Researcher: How can a small protein grip a helical surface where greasy side chains lie among charged and polar ones? The target is a bacterial GIY-YIG nuclease family protein, and the binder has 79 residues.

Target: MSKSGNEGSDSETRCWSVYVLLCRGGSYYTGIAKDVAARFEKHRQGKGAAYTRINPPEKLLYQENGLTRPEALVREAQIKSMPRRKKEELVREK

Starting binder: GIVEFPSGRVVKEVYVYVQEDGKRYTLYLIFFFEDDPDDVAKLTVPNISRDYAIEVLRQLLREYPGKVKFLESKFEEIQ

Backbone model:
Amino acid sequence: MSKSGNEGSDSETRCWSVYVLLCRGGSYYTGIAKDVAARFEKHRQGKGAAYTRINPPEKLLYQENGLTRPEALVREAQIKSMPRRKKEELVREK
Amino acid sequence: GIVEFPSGRVVKEVYVYVQEDGKRYTLYLIFFFEDDPDDVAKLTVPNISRDYAIEVLRQLLREYPGKVKFLESKFEEIQ
């Protein structure tokens, strides 16, 4: 096992974000990424996910930064489980 | 166990987040594996009682000794 001084563990570094997109047709898409702007652009190009290829993203509505990877995964699951009304409240409070 | 994984997969660590909503609980469990750090298993145990949540967490600690990590200390009764 070799160690690089420049590599941090995803479980310990706070470089992850959770985000919510507004997609064509009015649906919300939730994901995680280290670079939300780059990930959003991939979604716009049809290269991000099957869902956003079918329902192209129109706008980035919400972003929550400074998470470790496990924290982002939990937060993603929390947001996905929210009913639409709660998601609307979340994105409005940003 | 709490969840059945394919034979031969070794859980490296389990992250747990305990969400409390009134008297109900939701457990978010994130499993990481030794053979592939990019592969994760996600399990949500939604809308359960406090007693059942404690039972699930105690079983998790028994099944994965030394591998369970709690995110944000919302469930302080667990080591």

Modeller: It must cover the hydrocarbon while leaving polar groups with partners or water. The starting binder lays its strands across the target's P70, L73 and V74, with hydrogen bonds to S11, R69 and Q78. All structures and binding effects here are a model's informed guesses, not measurements.

Researcher: Would you keep or drop a design with the binder replacements Y15D, D38I and L71N?

Modeller: Drop it; predicted binding suffers badly, and no reliable pose emerges. In the parent, Y15 hydrogen-bonds to the target's S11 and joins L71 in covering its P70. Small polar replacements probably leave that proline exposed.

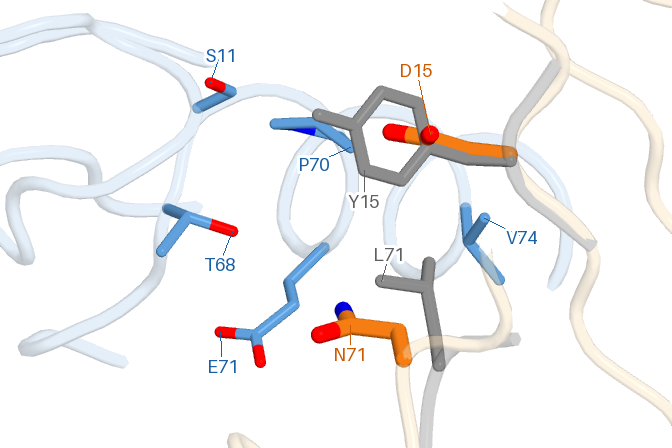
L71N and Y15D on the parent's pose near target S11, P70, E71 and V74, with old side chains gray, new ones orange and target residues blue. Only one of the repeated predictions is pictured each time, with dashes for its possible hydrogen bonds; the discussion ignores those that don't recur across predictions.

Researcher: Is a design with F32Y, P37E, D38E and L71Y a weaker or stronger partner?

Modeller: Much weaker, the model suggests, with no trustworthy placement. Binder loop residues 37 and 38 make backbone hydrogen bonds to the target's R69. Glutamate might seem suited to arginine, but losing proline could loosen that loop, and both new tyrosines bring hydroxyls toward the target's P70.

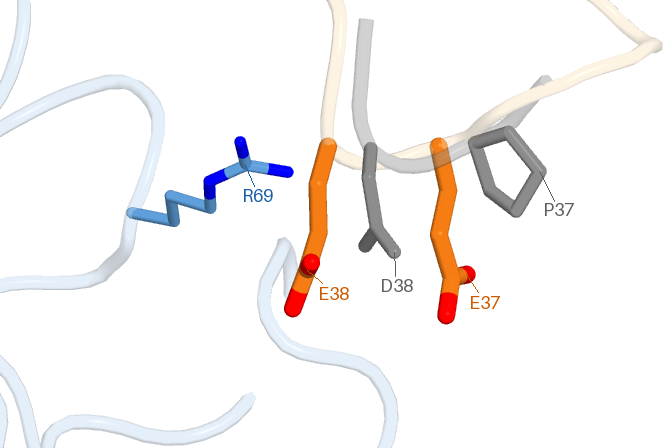
D38E and P37E on the parent's pose beside target R69.

Researcher: Is binding enhanced by E13S, D38E, V40A and L71N?

Modeller: No, it is predicted to diminish, and the binder shifts. Its N71 only grazes the target's E71, where leucine lay against P70, E71 and V74. Binder A40 also has less reach toward the target's L73, although E38 keeps the backbone bond. Lost nonpolar contact is a plausible cause.

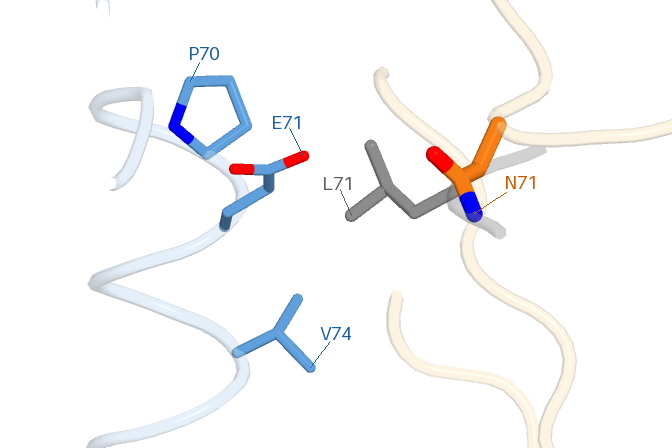
L71N near target P70, E71 and V74.

Researcher: Keep or drop Y17L, P37E, V40W and L71R?

Modeller: Drop it; modelled binding falls sharply and the pose is uncertain. The binder loses a ring over the target's V74, gains bulk by its L73 and brings charge toward its P70. Any of these could disturb the fit.

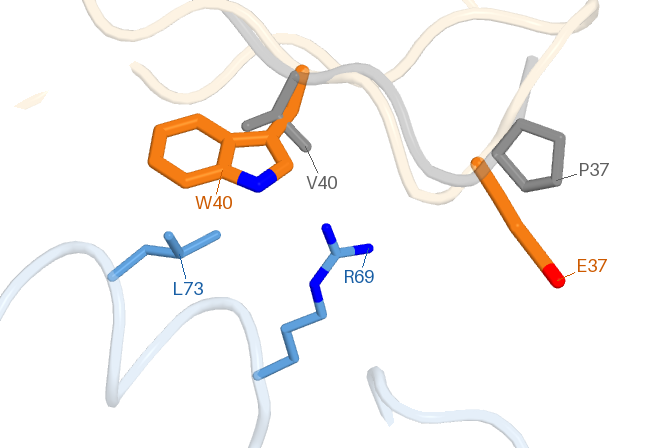
V40W and P37E on the parent's pose near target R69 and L73.

Researcher: Weaker or stronger with E13Y, Y28F, P37A and L71K?

Modeller: Far weaker in the prediction, without a dependable pose. The parent's Y28 rests on the target's V74, A77 and Q78. Phenylalanine removes only its hydroxyl, but the lost loop proline or the lysine at a nonpolar contact could equally be responsible.

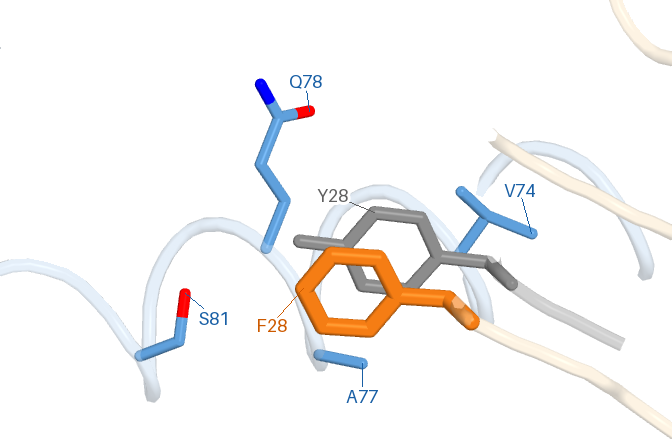
Y28F near target V74, A77, Q78 and S81.

Researcher: Do E13D and E77N enhance binding?

Modeller: Yes, the model favors this design, so it becomes the parent. The contacts don't explain why: binder residue 13 loses a faint touch on the target's S11, and loop residue 77 has no lasting contact before or after.

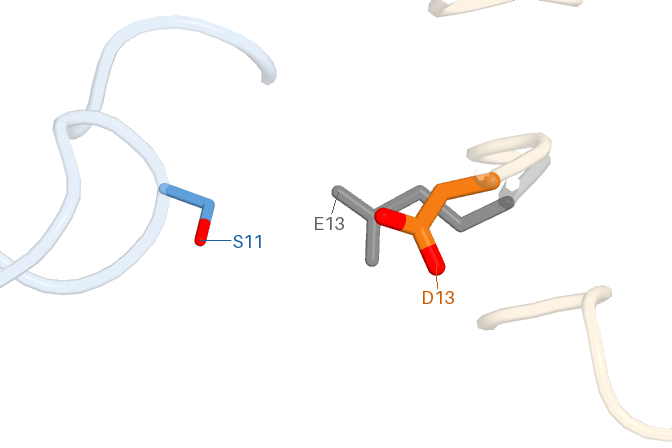
E13D near target S11.

Researcher: Would you keep Y15R, Y28S, D38E and V40A?

Modeller: No; predicted binding suffers greatly, with no settled pose. Two binder tyrosines go, one from the target's P70 and one from its V74 and A77. Flexible arginine and tiny serine are probably poor substitutes for those flat surfaces.

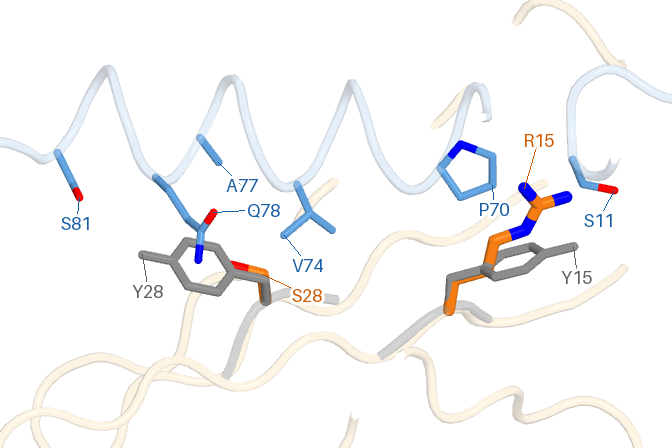
Y28S and Y15R on the parent's pose near target S11, P70, V74, A77 and Q78.

Researcher: Is the partner weaker or stronger with Y15R, Y28W, T44S and L71K?

Modeller: Far weaker, by prediction, and it cannot be placed reliably. Binder T44 has no steady contact to lose. Positions 15 and 71 both become charged beside the target's P70, which may be costly, so tryptophan at 28 cannot be judged separately.

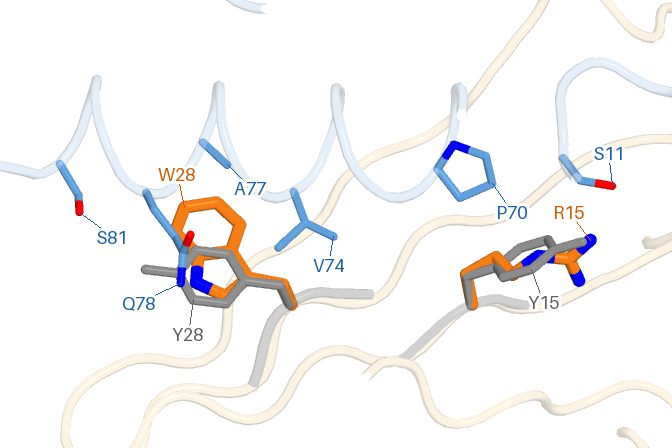
Y28W and Y15R on the parent's pose near target S11, P70, V74, A77 and Q78.

Researcher: Is binding enhanced by V40A, L71F and E76L?

Modeller: Yes, predicted binding improves, making this the parent. The binder's E76 had no stable contact, whereas L76 lies against the target's E71, V74 and R75 and makes a backbone hydrogen bond to Q78. Leucine plausibly suits both the valine and the hydrocarbon stems of the charged residues.

Binder F71 keeps leucine's contacts with the target's P70 and E71. A40 only brushes the target's L73, but binder F32 and K42 now reach it, and binder S73 hydrogen-bonds to the target's E71. The gain belongs to the three replacements together.

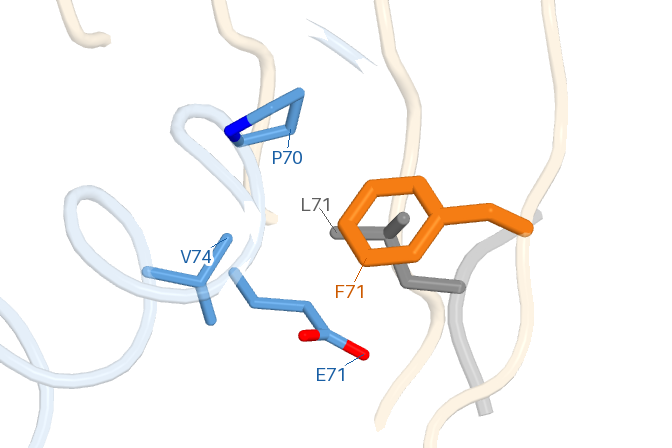
L71F near target P70, E71 and V74.

Researcher: Keep or drop I30L with F71Y?

Modeller: Drop it; these modest changes bring a large predicted loss and no credible pose. Binder I30 sits on the target's L73 and V74, where its branching may matter. Tyrosine at binder 71 may instead bury an unpartnered hydroxyl.

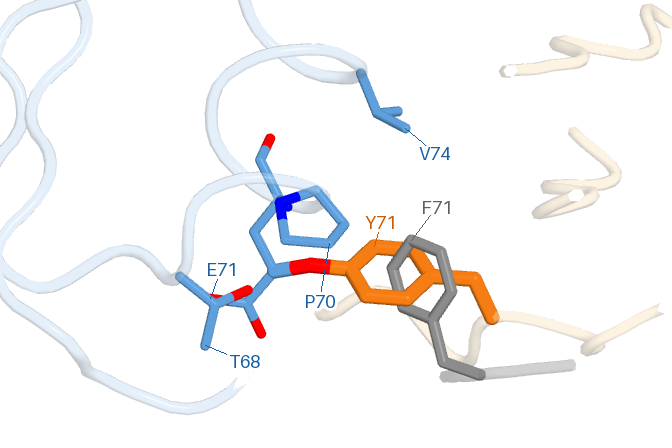
F71Y near target T68, P70, E71 and V74.

Researcher: Weaker or stronger with Y17F, K42V, E55R and F75H?

Modeller: Stronger, the model suggests, and all four carry forward. Binder F17 still covers the target's V74. V42 keeps contact with its L73, giving up lysine's salt bridge to target E76 but also a possible repulsion from target K80. H75 retains the target's L67 and loses R14, R55 stays out of contact, and binder I30 gains the target's P70. A less polar centre may help, though no replacement is isolated.

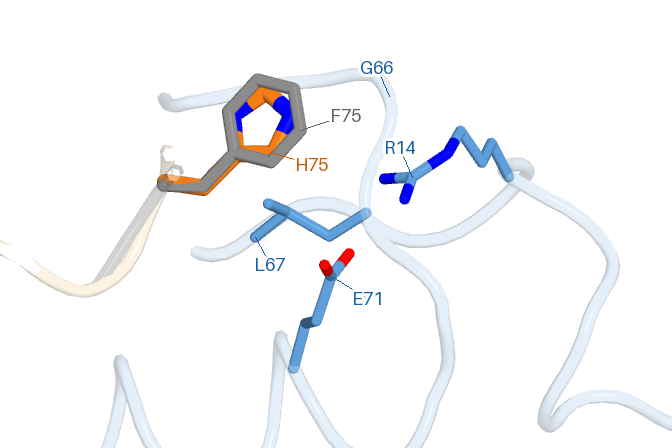
F75H near target R14, G66, L67 and E71.

Researcher: Do D38N, V42L and L76A enhance binding?

Modeller: No, it is predicted to diminish greatly. Binder A76 loses all of leucine's contacts, L42 only skims the target's L73 and A77, and binder S73 loses its hydrogen bond. N38 preserves the backbone bond to the target's R69, so I suspect the lost packing.

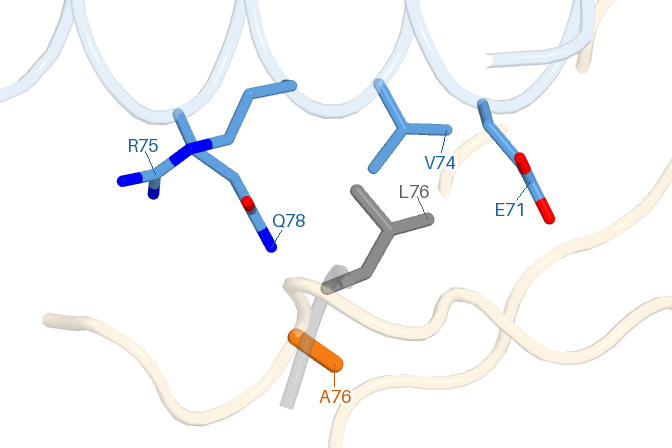
L76A near target E71, V74, R75 and Q78.

Researcher: Would you keep F32Y with D38E?

Modeller: I would drop it; predicted binding suffers. Binder F32 fits against the target's R69, P70 and L73, while tyrosine hardly meets them. E38 retains the backbone bond, making the added hydroxyl the likelier culprit.

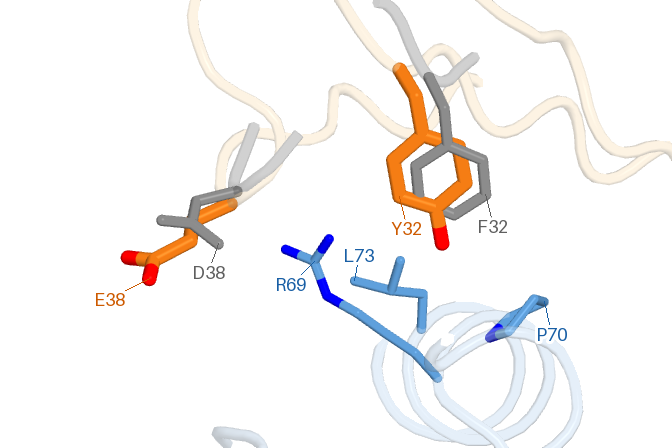
F32Y and D38E near target R69, P70 and L73.

Researcher: Is a design with Y15H, F17V, P37E and S73R weaker or stronger?

Modeller: Much weaker in the model, with no convincing pose. Smaller side chains replace the binder's rings on the target's P70 and V74, and the loop proline goes. Arginine could pair with the target's E71, but may not fit where serine does.

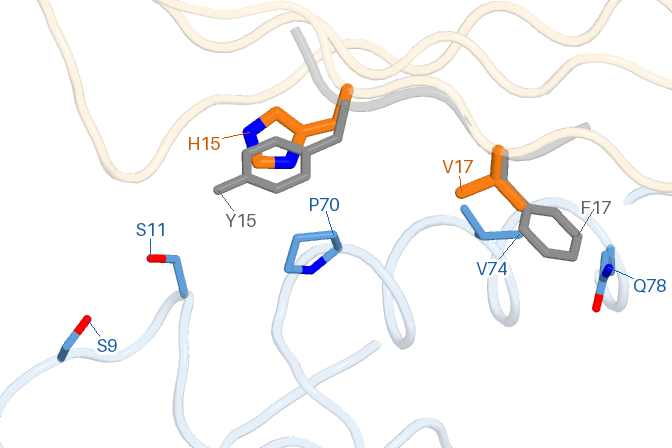
Y15H and F17V on the parent's pose near target S11, P70 and V74.

Researcher: Is binding enhanced by Q19R, A40I, F71L and E72L?

Modeller: No, modelled binding is greatly diminished. Binder R19 loses glutamine's hydrogen bond to the target's Q78. I40 reaches the target's L73, but binder V42 loses it and D38 loses its bond to R69, suggesting crowding. Binder L71 keeps the ring's partners, while L72 gives up a faint contact.

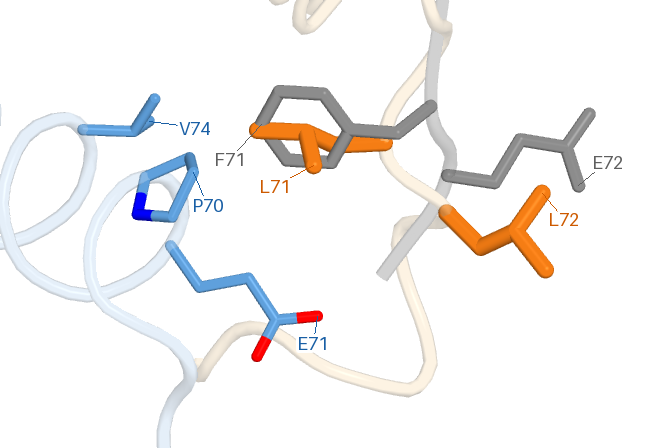
F71L and E72L near target P70, E71 and V74.

Researcher: Keep or drop Y15Q, V42M and H75T?

Modeller: Drop it; binding is expected to suffer. Binder Q15 loses the hydrogen bond to the target's S11 and barely reaches P70, and binder I30 and F32 also lose contacts. M42 adds the target's V74 and T75 keeps its L67, so the missing tyrosine looks the likeliest cause.

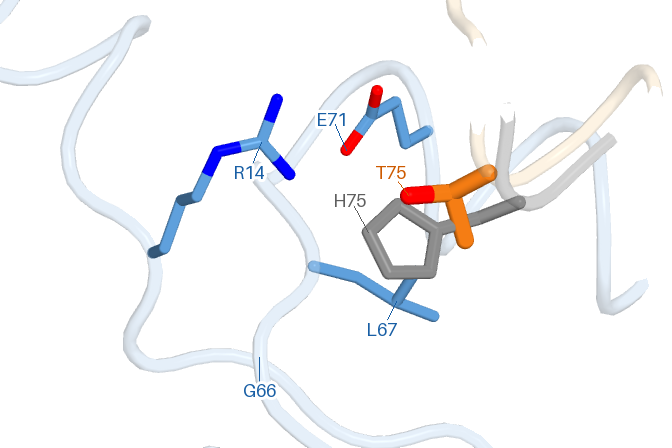
H75T near target R14, G66, L67 and E71.

Researcher: Weaker or stronger with F17W, Y28F and D39R?

Modeller: Far weaker, by prediction, and the pose moves. Binder W17 still meets the target's V74, but F28 leaves it, and binder S73 and H75 lose their contacts. Residue 39 only grazes the target's R69 either way. The larger ring may be displacing its neighbours.

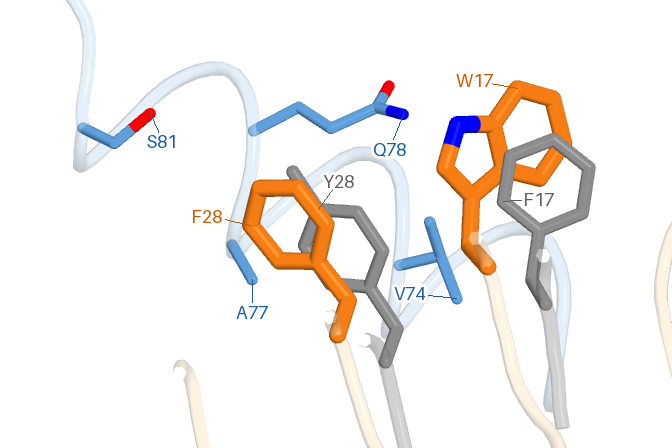
Y28F and F17W near target V74, A77, Q78 and S81.

Researcher: Which design is best overall?

Modeller: The one combining E13D, Y17F, V40A, K42V, E55R, L71F, F75H, E76L and E77N. It is predicted to bind far better than the start, with a confidently modelled interface.

Its sequence: GIVEFPSGRVVKDVYVFVQEDGKRYTLYLIFFFEDDPDDAAVLTVPNISRDYAIRVLRQLLREYPGKVKFFESKHLNIQ

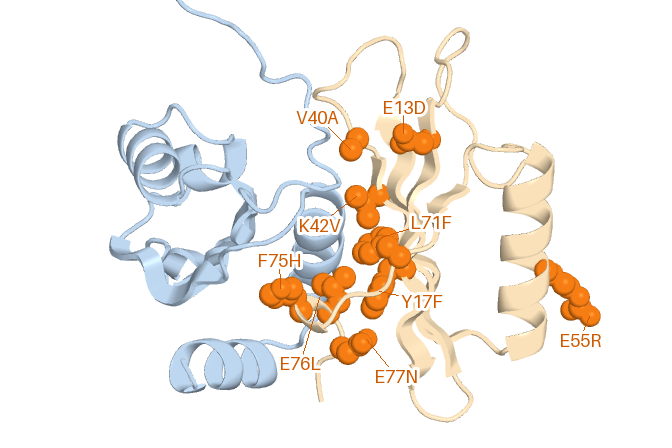
The final complex, with the target pale blue, the binder pale orange and side chains changed from the start as orange spheres.

Researcher: What does this target want from a binder?

Modeller: The predictions favor close nonpolar cover of its P70, L73 and V74, supplied by binder rings at 15, 17, 28, 32 and 71, isoleucine at 30, valine at 42 and leucine at 76. Around that, they favor hydrogen bonds from binder Y15, Q19 and S73 to target S11, Q78 and E71, and from the binder's P37–D38 backbone to target R69.

Since replacements come in groups, individual warnings are inferences. The predictions lean against charged or small polar residues at binder 15 and 71, hydroxyls on the rings at 32 and 71, extra bulk at 17 and 40, losing proline at 37, and trimming leucine at 76.